Researcher: The target is 7-cyano-7-deazaguanine synthase from Bacillus cereus: MKKEKAVVVFSGGQDSTTCLFWAIEQFAEVEAVTFNYNQRHKLEIDCAAKIAKELGIKHTVLDMSLLNQLAPNALTRTDMEITHEEGELPSTFVDGRNLLFLSFAAVLAKQVGARHIVTGVCETDFSGYPDCRDVFVKSLNVTLNLSMDYPFVIHTPLMWIDKAETWKLSDELGAFEFVREKTLTCYNGIIGDGCGECPACQLRKAGLDTYLQEREGANN

The starting minibinder is: MTLDEALRKFLDAMQASAEAGRYNEEVVEAEIEAQDELVDAIRREDRRRRRENGDDDDDDDDR

How does it sit?

Modeller: Every structure and outcome here is computed, not measured. Two binder helices lie against the target. On the first, Phe10 and Met14 meet target Lys138. On the second, Val39 and Ile42 cover target Leu146, with salt bridges nearby. The connecting loop reaches target Trp22.

Researcher: The first trial mutates binder tyrosine 23 to tryptophan. That loop tyrosine rests against target Trp22.

Modeller: The modelled interface improves, and this becomes the working design. The tryptophan keeps target Trp22 and adds Pro157, probably because its larger ring spans both.

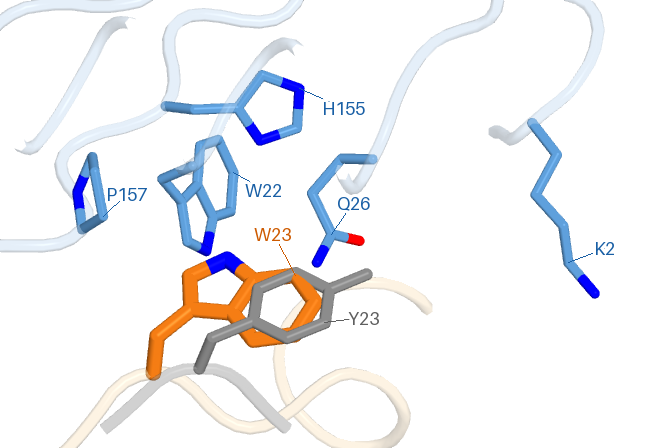
Tyrosine 23 to tryptophan, old side chain gray and new orange, with target residues including Trp22 and Pro157 in blue. In every panel, a dashed line is a polar contact in that particular model; the discussion ignores those that don't recur across predictions.

Researcher: What about glycine 21 to valine with glutamine 35 to glutamate? The loop glycine grazes target Trp160 and Ile161; the second-helix glutamine contacts target Asn141 and hydrogen-bonds to the Phe152 backbone.

Modeller: The interface deteriorates sharply, with no reliable placement. Glutamate cannot donate glutamine's hydrogen bond, and valine may strain the loop; either could contribute.

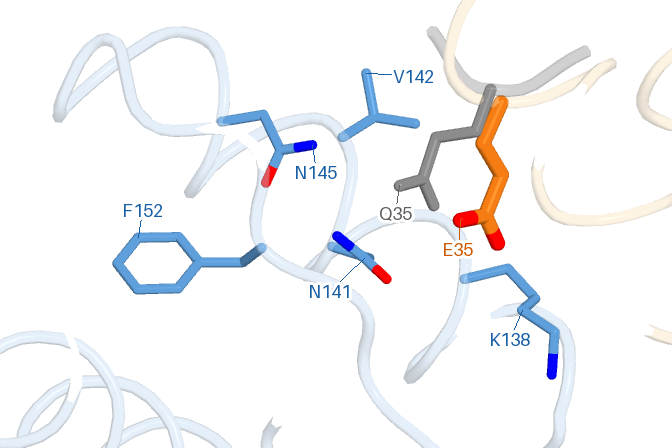
Glutamine 35 to glutamate, near target Asn141 and Phe152.

Researcher: And phenylalanine 10 to tryptophan with methionine 14 to isoleucine? Besides target Lys138, they touch target Val142 and Val135, respectively.

Modeller: That pair is superior by the score and is kept. Binder Trp10 adds target Ser139, while the isoleucine retains only Lys138. Broader ring coverage may help, though neither mutation is isolated.

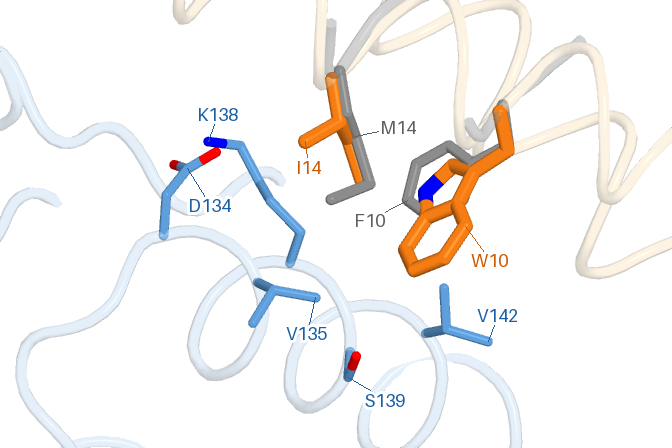
Phenylalanine 10 to tryptophan and methionine 14 to isoleucine, near target Lys138, Ser139 and Val142.

Researcher: Then tryptophan 10 to tyrosine, on that same patch, with arginine 22 to tryptophan? The loop arginine pairs with target Glu172, near like-charged Lys168.

Modeller: The result is far inferior, and its placement uncertain. Shrinking the ring and removing a salt bridge could both hurt.

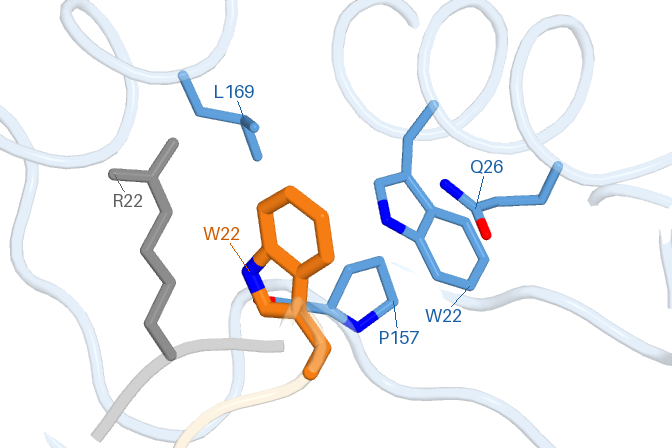
Arginine 22 to tryptophan, with the old binder overlaid on the new pose, near target Trp22 and Leu169.

Researcher: Next come alanine 18 to lysine, alanine 20 to valine, valine 28 to glutamate and arginine 43 to lysine. Binder Ala18 touches target Trp160, the arginine engages target Asn145, Leu146 and Asp149, and the others lack steady contacts.

Modeller: The interface improves slightly, so all four carry forward. Binder Glu28 gains packing and a hydrogen bond with target His155, possibly outweighing the bond to Asn145 lost at binder position 43. The other contacts persist, and individual credit is unclear.

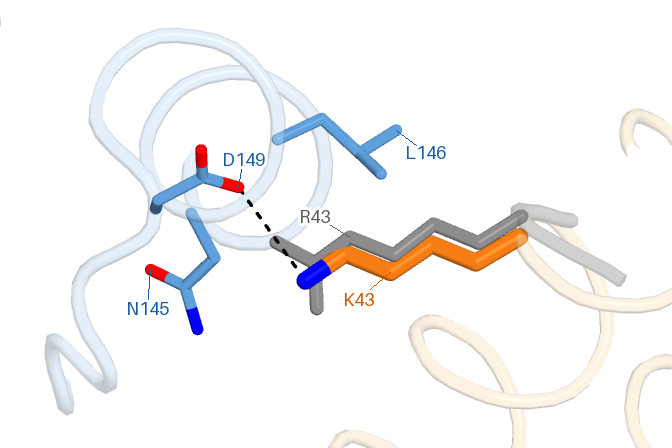
Arginine 43 to lysine, near target Asn145, Leu146 and Asp149.

Researcher: What does glycine 21 to valine do alone, beside target Trp160 and Ile161?

Modeller: The interface deteriorates. Valine settles against target Trp160, but binder Glu28 loses its packing on target His155. The loop may need glycine's small size or flexibility.

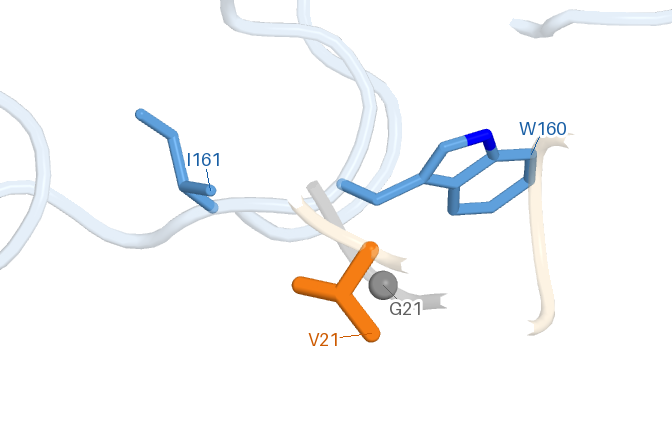
Glycine 21 to valine, near target Trp160 and Ile161.

Researcher: Consider lysine 18 to arginine, arginine 22 to lysine, tryptophan 23 to tyrosine and glutamate 25 to proline. The first meets target Trp160, the second Glu172, the third now Trp22 and Gln26, and the fourth nothing steadily.

Modeller: This is inferior to the working design. Target Trp160 and Trp22 stay covered and tyrosine hydrogen-bonds to Gln26, but the salt bridge to target Glu172 and packing on His155 disappear, plausibly costing more.

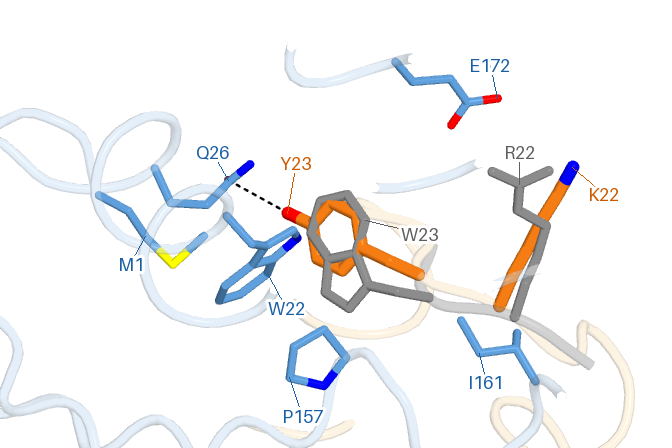
Tryptophan 23 to tyrosine and arginine 22 to lysine, near target Trp22, Gln26 and Glu172.

Researcher: How about tryptophan 10 to aspartate with glutamate 31 to tryptophan? Both meet target Lys138, through packing and a salt bridge respectively.

Modeller: The interface deteriorates. The new tryptophan lies on target Lys138 and Asn141, but aspartate finds no steady partner, and binder Gln35 shifts its hydrogen bond. A ring here apparently cannot replace what is lost.

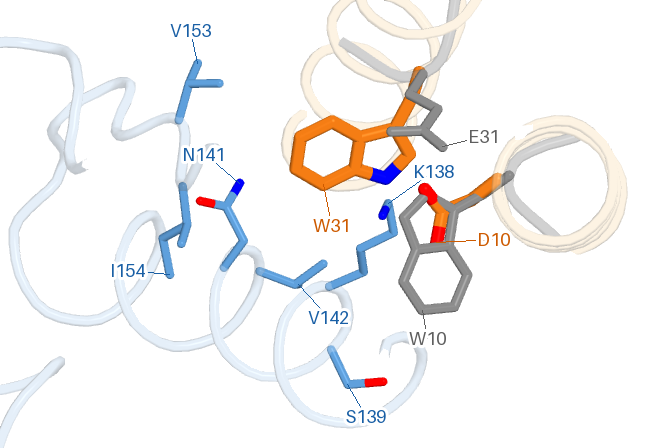
Glutamate 31 to tryptophan and tryptophan 10 to aspartate, near target Lys138, Asn141 and Val142.

Researcher: And glycine 21 to tyrosine, where the loop skims target Trp160 and Ile161?

Modeller: It is far inferior by the score. Tyrosine contacts both and hydrogen-bonds to target Glu165, which also pairs with binder Arg22, yet packing on target His155 goes. These contacts hardly explain so large a drop; loop distortion might.

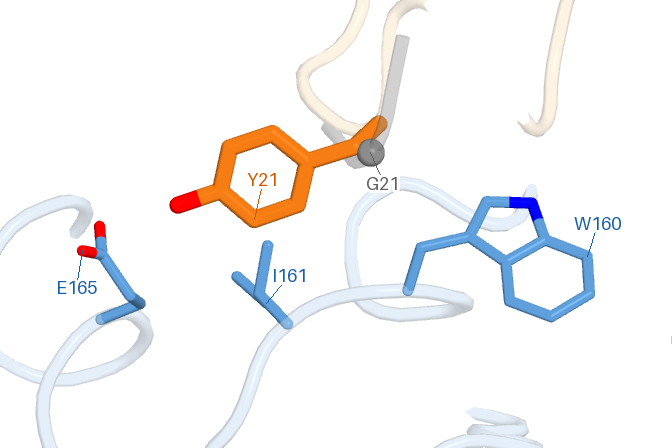
Glycine 21 to tyrosine, near target Trp160, Ile161 and Glu165.

Researcher: Take arginine 8 to glutamine, serine 17 to glycine, arginine 51 to lysine and aspartate 61 to proline. Only the serine brushes the target, at Trp160.

Modeller: The interface is essentially unchanged, and the working design stays. Glycine still brushes target Trp160, and the binder's tail approaches target Asp149. These positions seem peripheral.

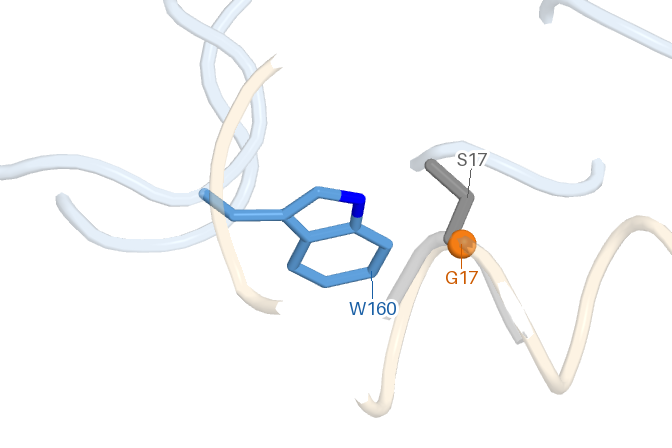
Serine 17 to glycine, near target Trp160.

Researcher: What of isoleucine 14 to serine with glutamine 35 to asparagine? The first touches target Lys138, the second Asn141 and Phe152.

Modeller: They come out about level and are not kept. Serine hydrogen-bonds to target Asp134 and asparagine to Asn145, while binder Glu25 pairs with target Lys2. New polar contacts may offset lost packing.

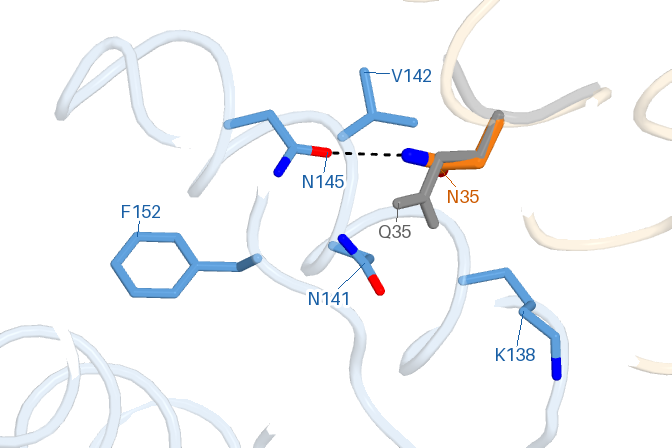
Glutamine 35 to asparagine, near target Asn141, Asn145 and Phe152.

Researcher: Now isoleucine 14 to histidine with glutamate 28 to isoleucine, which currently meet target Lys138 and His155, respectively?

Modeller: The modelled interface deteriorates. Histidine still touches target Lys138, but binder Glu31 loses its salt bridge there, and the new isoleucine only grazes target His155. Losing those polar links is a plausible cause.

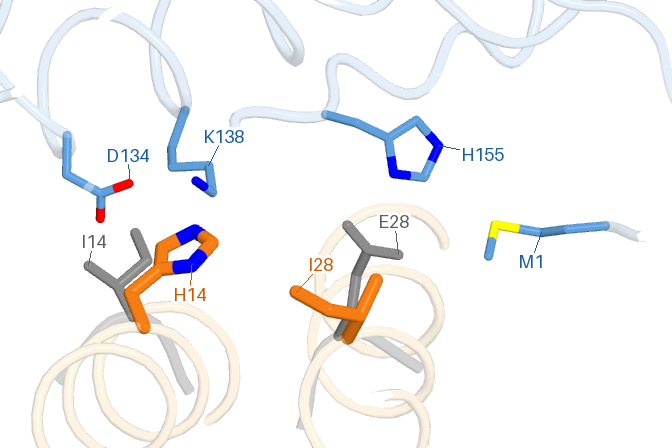
Isoleucine 14 to histidine and glutamate 28 to isoleucine, near target Lys138 and His155.

Researcher: What follows from isoleucine 32 to leucine with glutamine 35 to tyrosine? The isoleucine sits on target strand residue Val153, beside the glutamine's partner Phe152.

Modeller: A large deterioration, leaving no trustworthy pose. Altered branching or the bulky ring may spoil the second helix's fit.

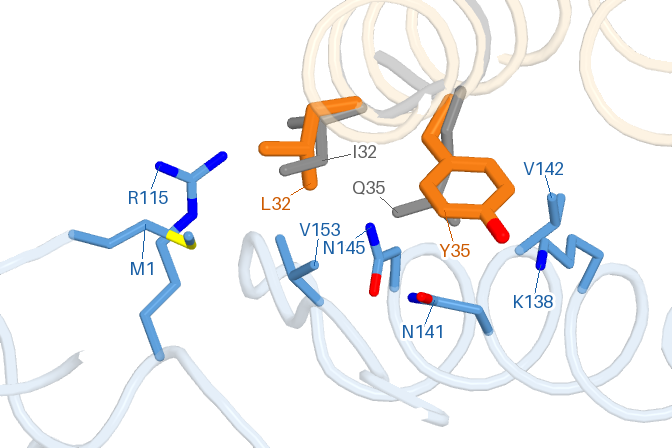
Glutamine 35 to tyrosine and isoleucine 32 to leucine, near target Asn141 and Val153.

Researcher: Another trial combines tryptophan 10 to serine, serine 17 to phenylalanine, lysine 18 to threonine and glycine 21 to tyrosine. The tryptophan covers target Lys138, Ser139 and Val142; the rest border target Trp160.

Modeller: This is far inferior, and the binder cannot be placed confidently. Tyrosine at binder position 21 already hurts alone, and removing the large ring probably compounds that.

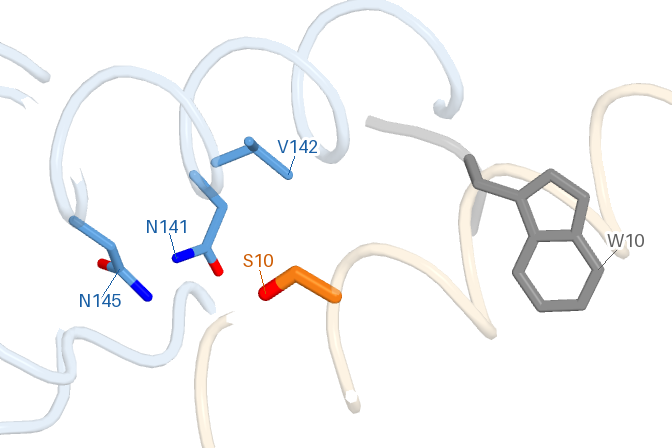
Tryptophan 10 to serine, with the old binder overlaid on the new pose, near target Asn141, Val142 and Asn145.

Researcher: And lysine 18 to valine, glutamine 35 to serine, aspartate 36 to glutamine and isoleucine 42 to valine? Their target partners include Trp160, Phe152, Arg115 and Leu146, in that order.

Modeller: The interface deteriorates greatly. Both valines keep their partners, but the hydrogen bond to target Phe152 and salt bridge to Arg115 vanish. Contacts gained elsewhere apparently cannot compensate.

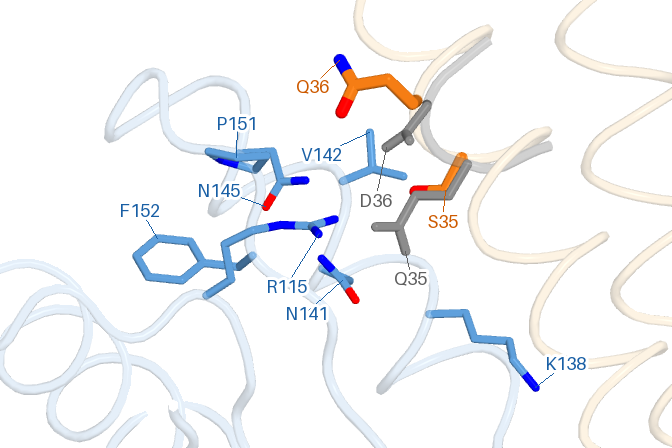
Glutamine 35 to serine and aspartate 36 to glutamine, near target Arg115 and Phe152.

Researcher: What about glutamate 31 to glutamine alone, at the salt bridge with target Lys138?

Modeller: By the score little changes, and it is not adopted. Glutamine still lies against that lysine, while binder Glu28 pairs with target Lys2, so this charge looks dispensable.

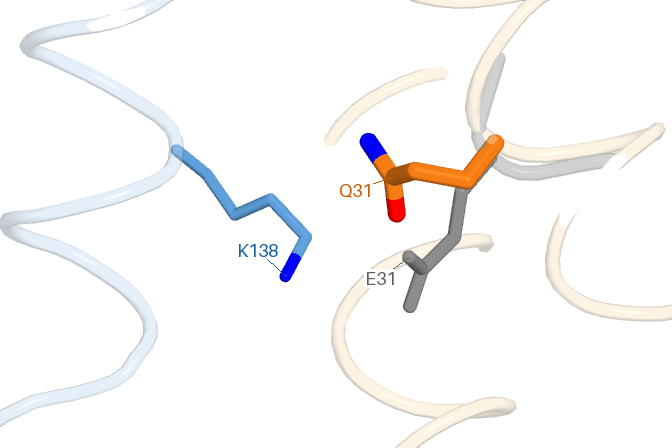
Glutamate 31 to glutamine, near target Lys138.

Researcher: And glutamine 35 to leucine with lysine 43 to serine? The glutamine meets target Asn141 and Phe152, the lysine target Leu146 and Asp149.

Modeller: The interface holds roughly steady, and the working design stands. Leucine fits against target Asn141 and Val142, while serine scarcely reaches Leu146. That packing and a new salt bridge to target Lys2 may balance those lost to Asp149 and Lys138.

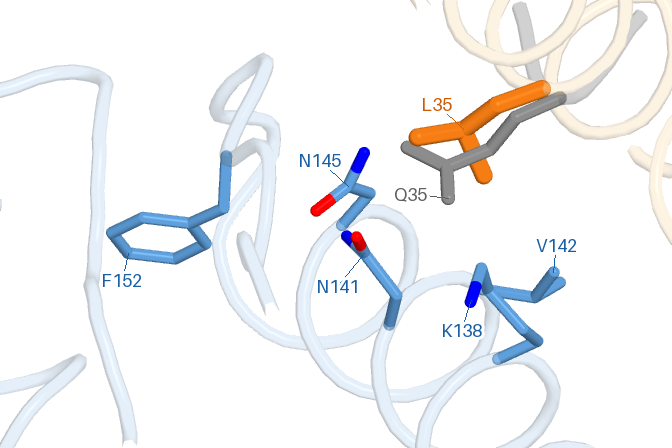
Glutamine 35 to leucine, near target Asn141 and Val142.

Researcher: Which design is best overall?

Modeller: The working design from the fifth trial: MTLDEALRKWLDAIQASKEVGRWNEEVEEAEIEAQDELVDAIKREDRRRRRENGDDDDDDDDR

It carries Trp10, Ile14, Lys18, Val20, Trp23, Glu28 and Lys43. Its interface is confidently predicted and far superior to the start by the score.

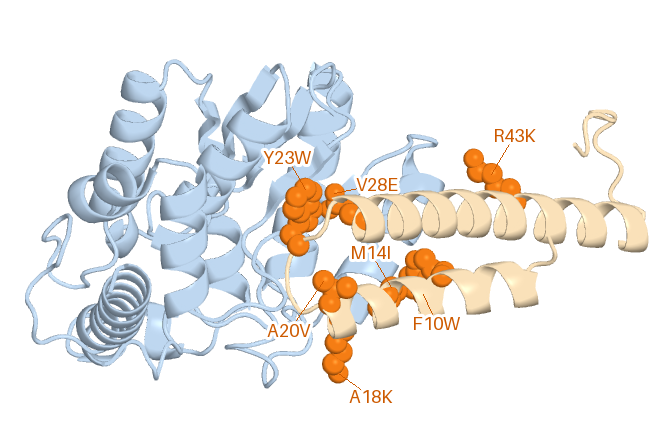
The final complex, target pale blue and binder pale orange, with side chains that differ from the start as orange spheres.

Researcher: What does this target want from a binder?

Modeller: The predictions favor large rings at two sites: binder Trp10 over target Lys138, Ser139 and Val142, and binder Trp23 against target Trp22. Aliphatic binder residues Ile32, Val39 and Ile42 cover the nonpolar surface of target Val153, Val142 and Leu146.

They also favor matching polar partners: binder Glu28 with target His155, binder Asp36 with target Arg115, and binder Arg22 with target Glu172, although that evidence comes from combined mutations. Binder position 31 tolerates glutamine. Position 35 accepts glutamine, asparagine or leucine in the combinations tried, whereas glutamate, serine and tyrosine appear there only in far inferior designs.

The predictions argue against shrinking binder Trp10 or putting bulk at binder Gly21, even when that bulk adds contacts.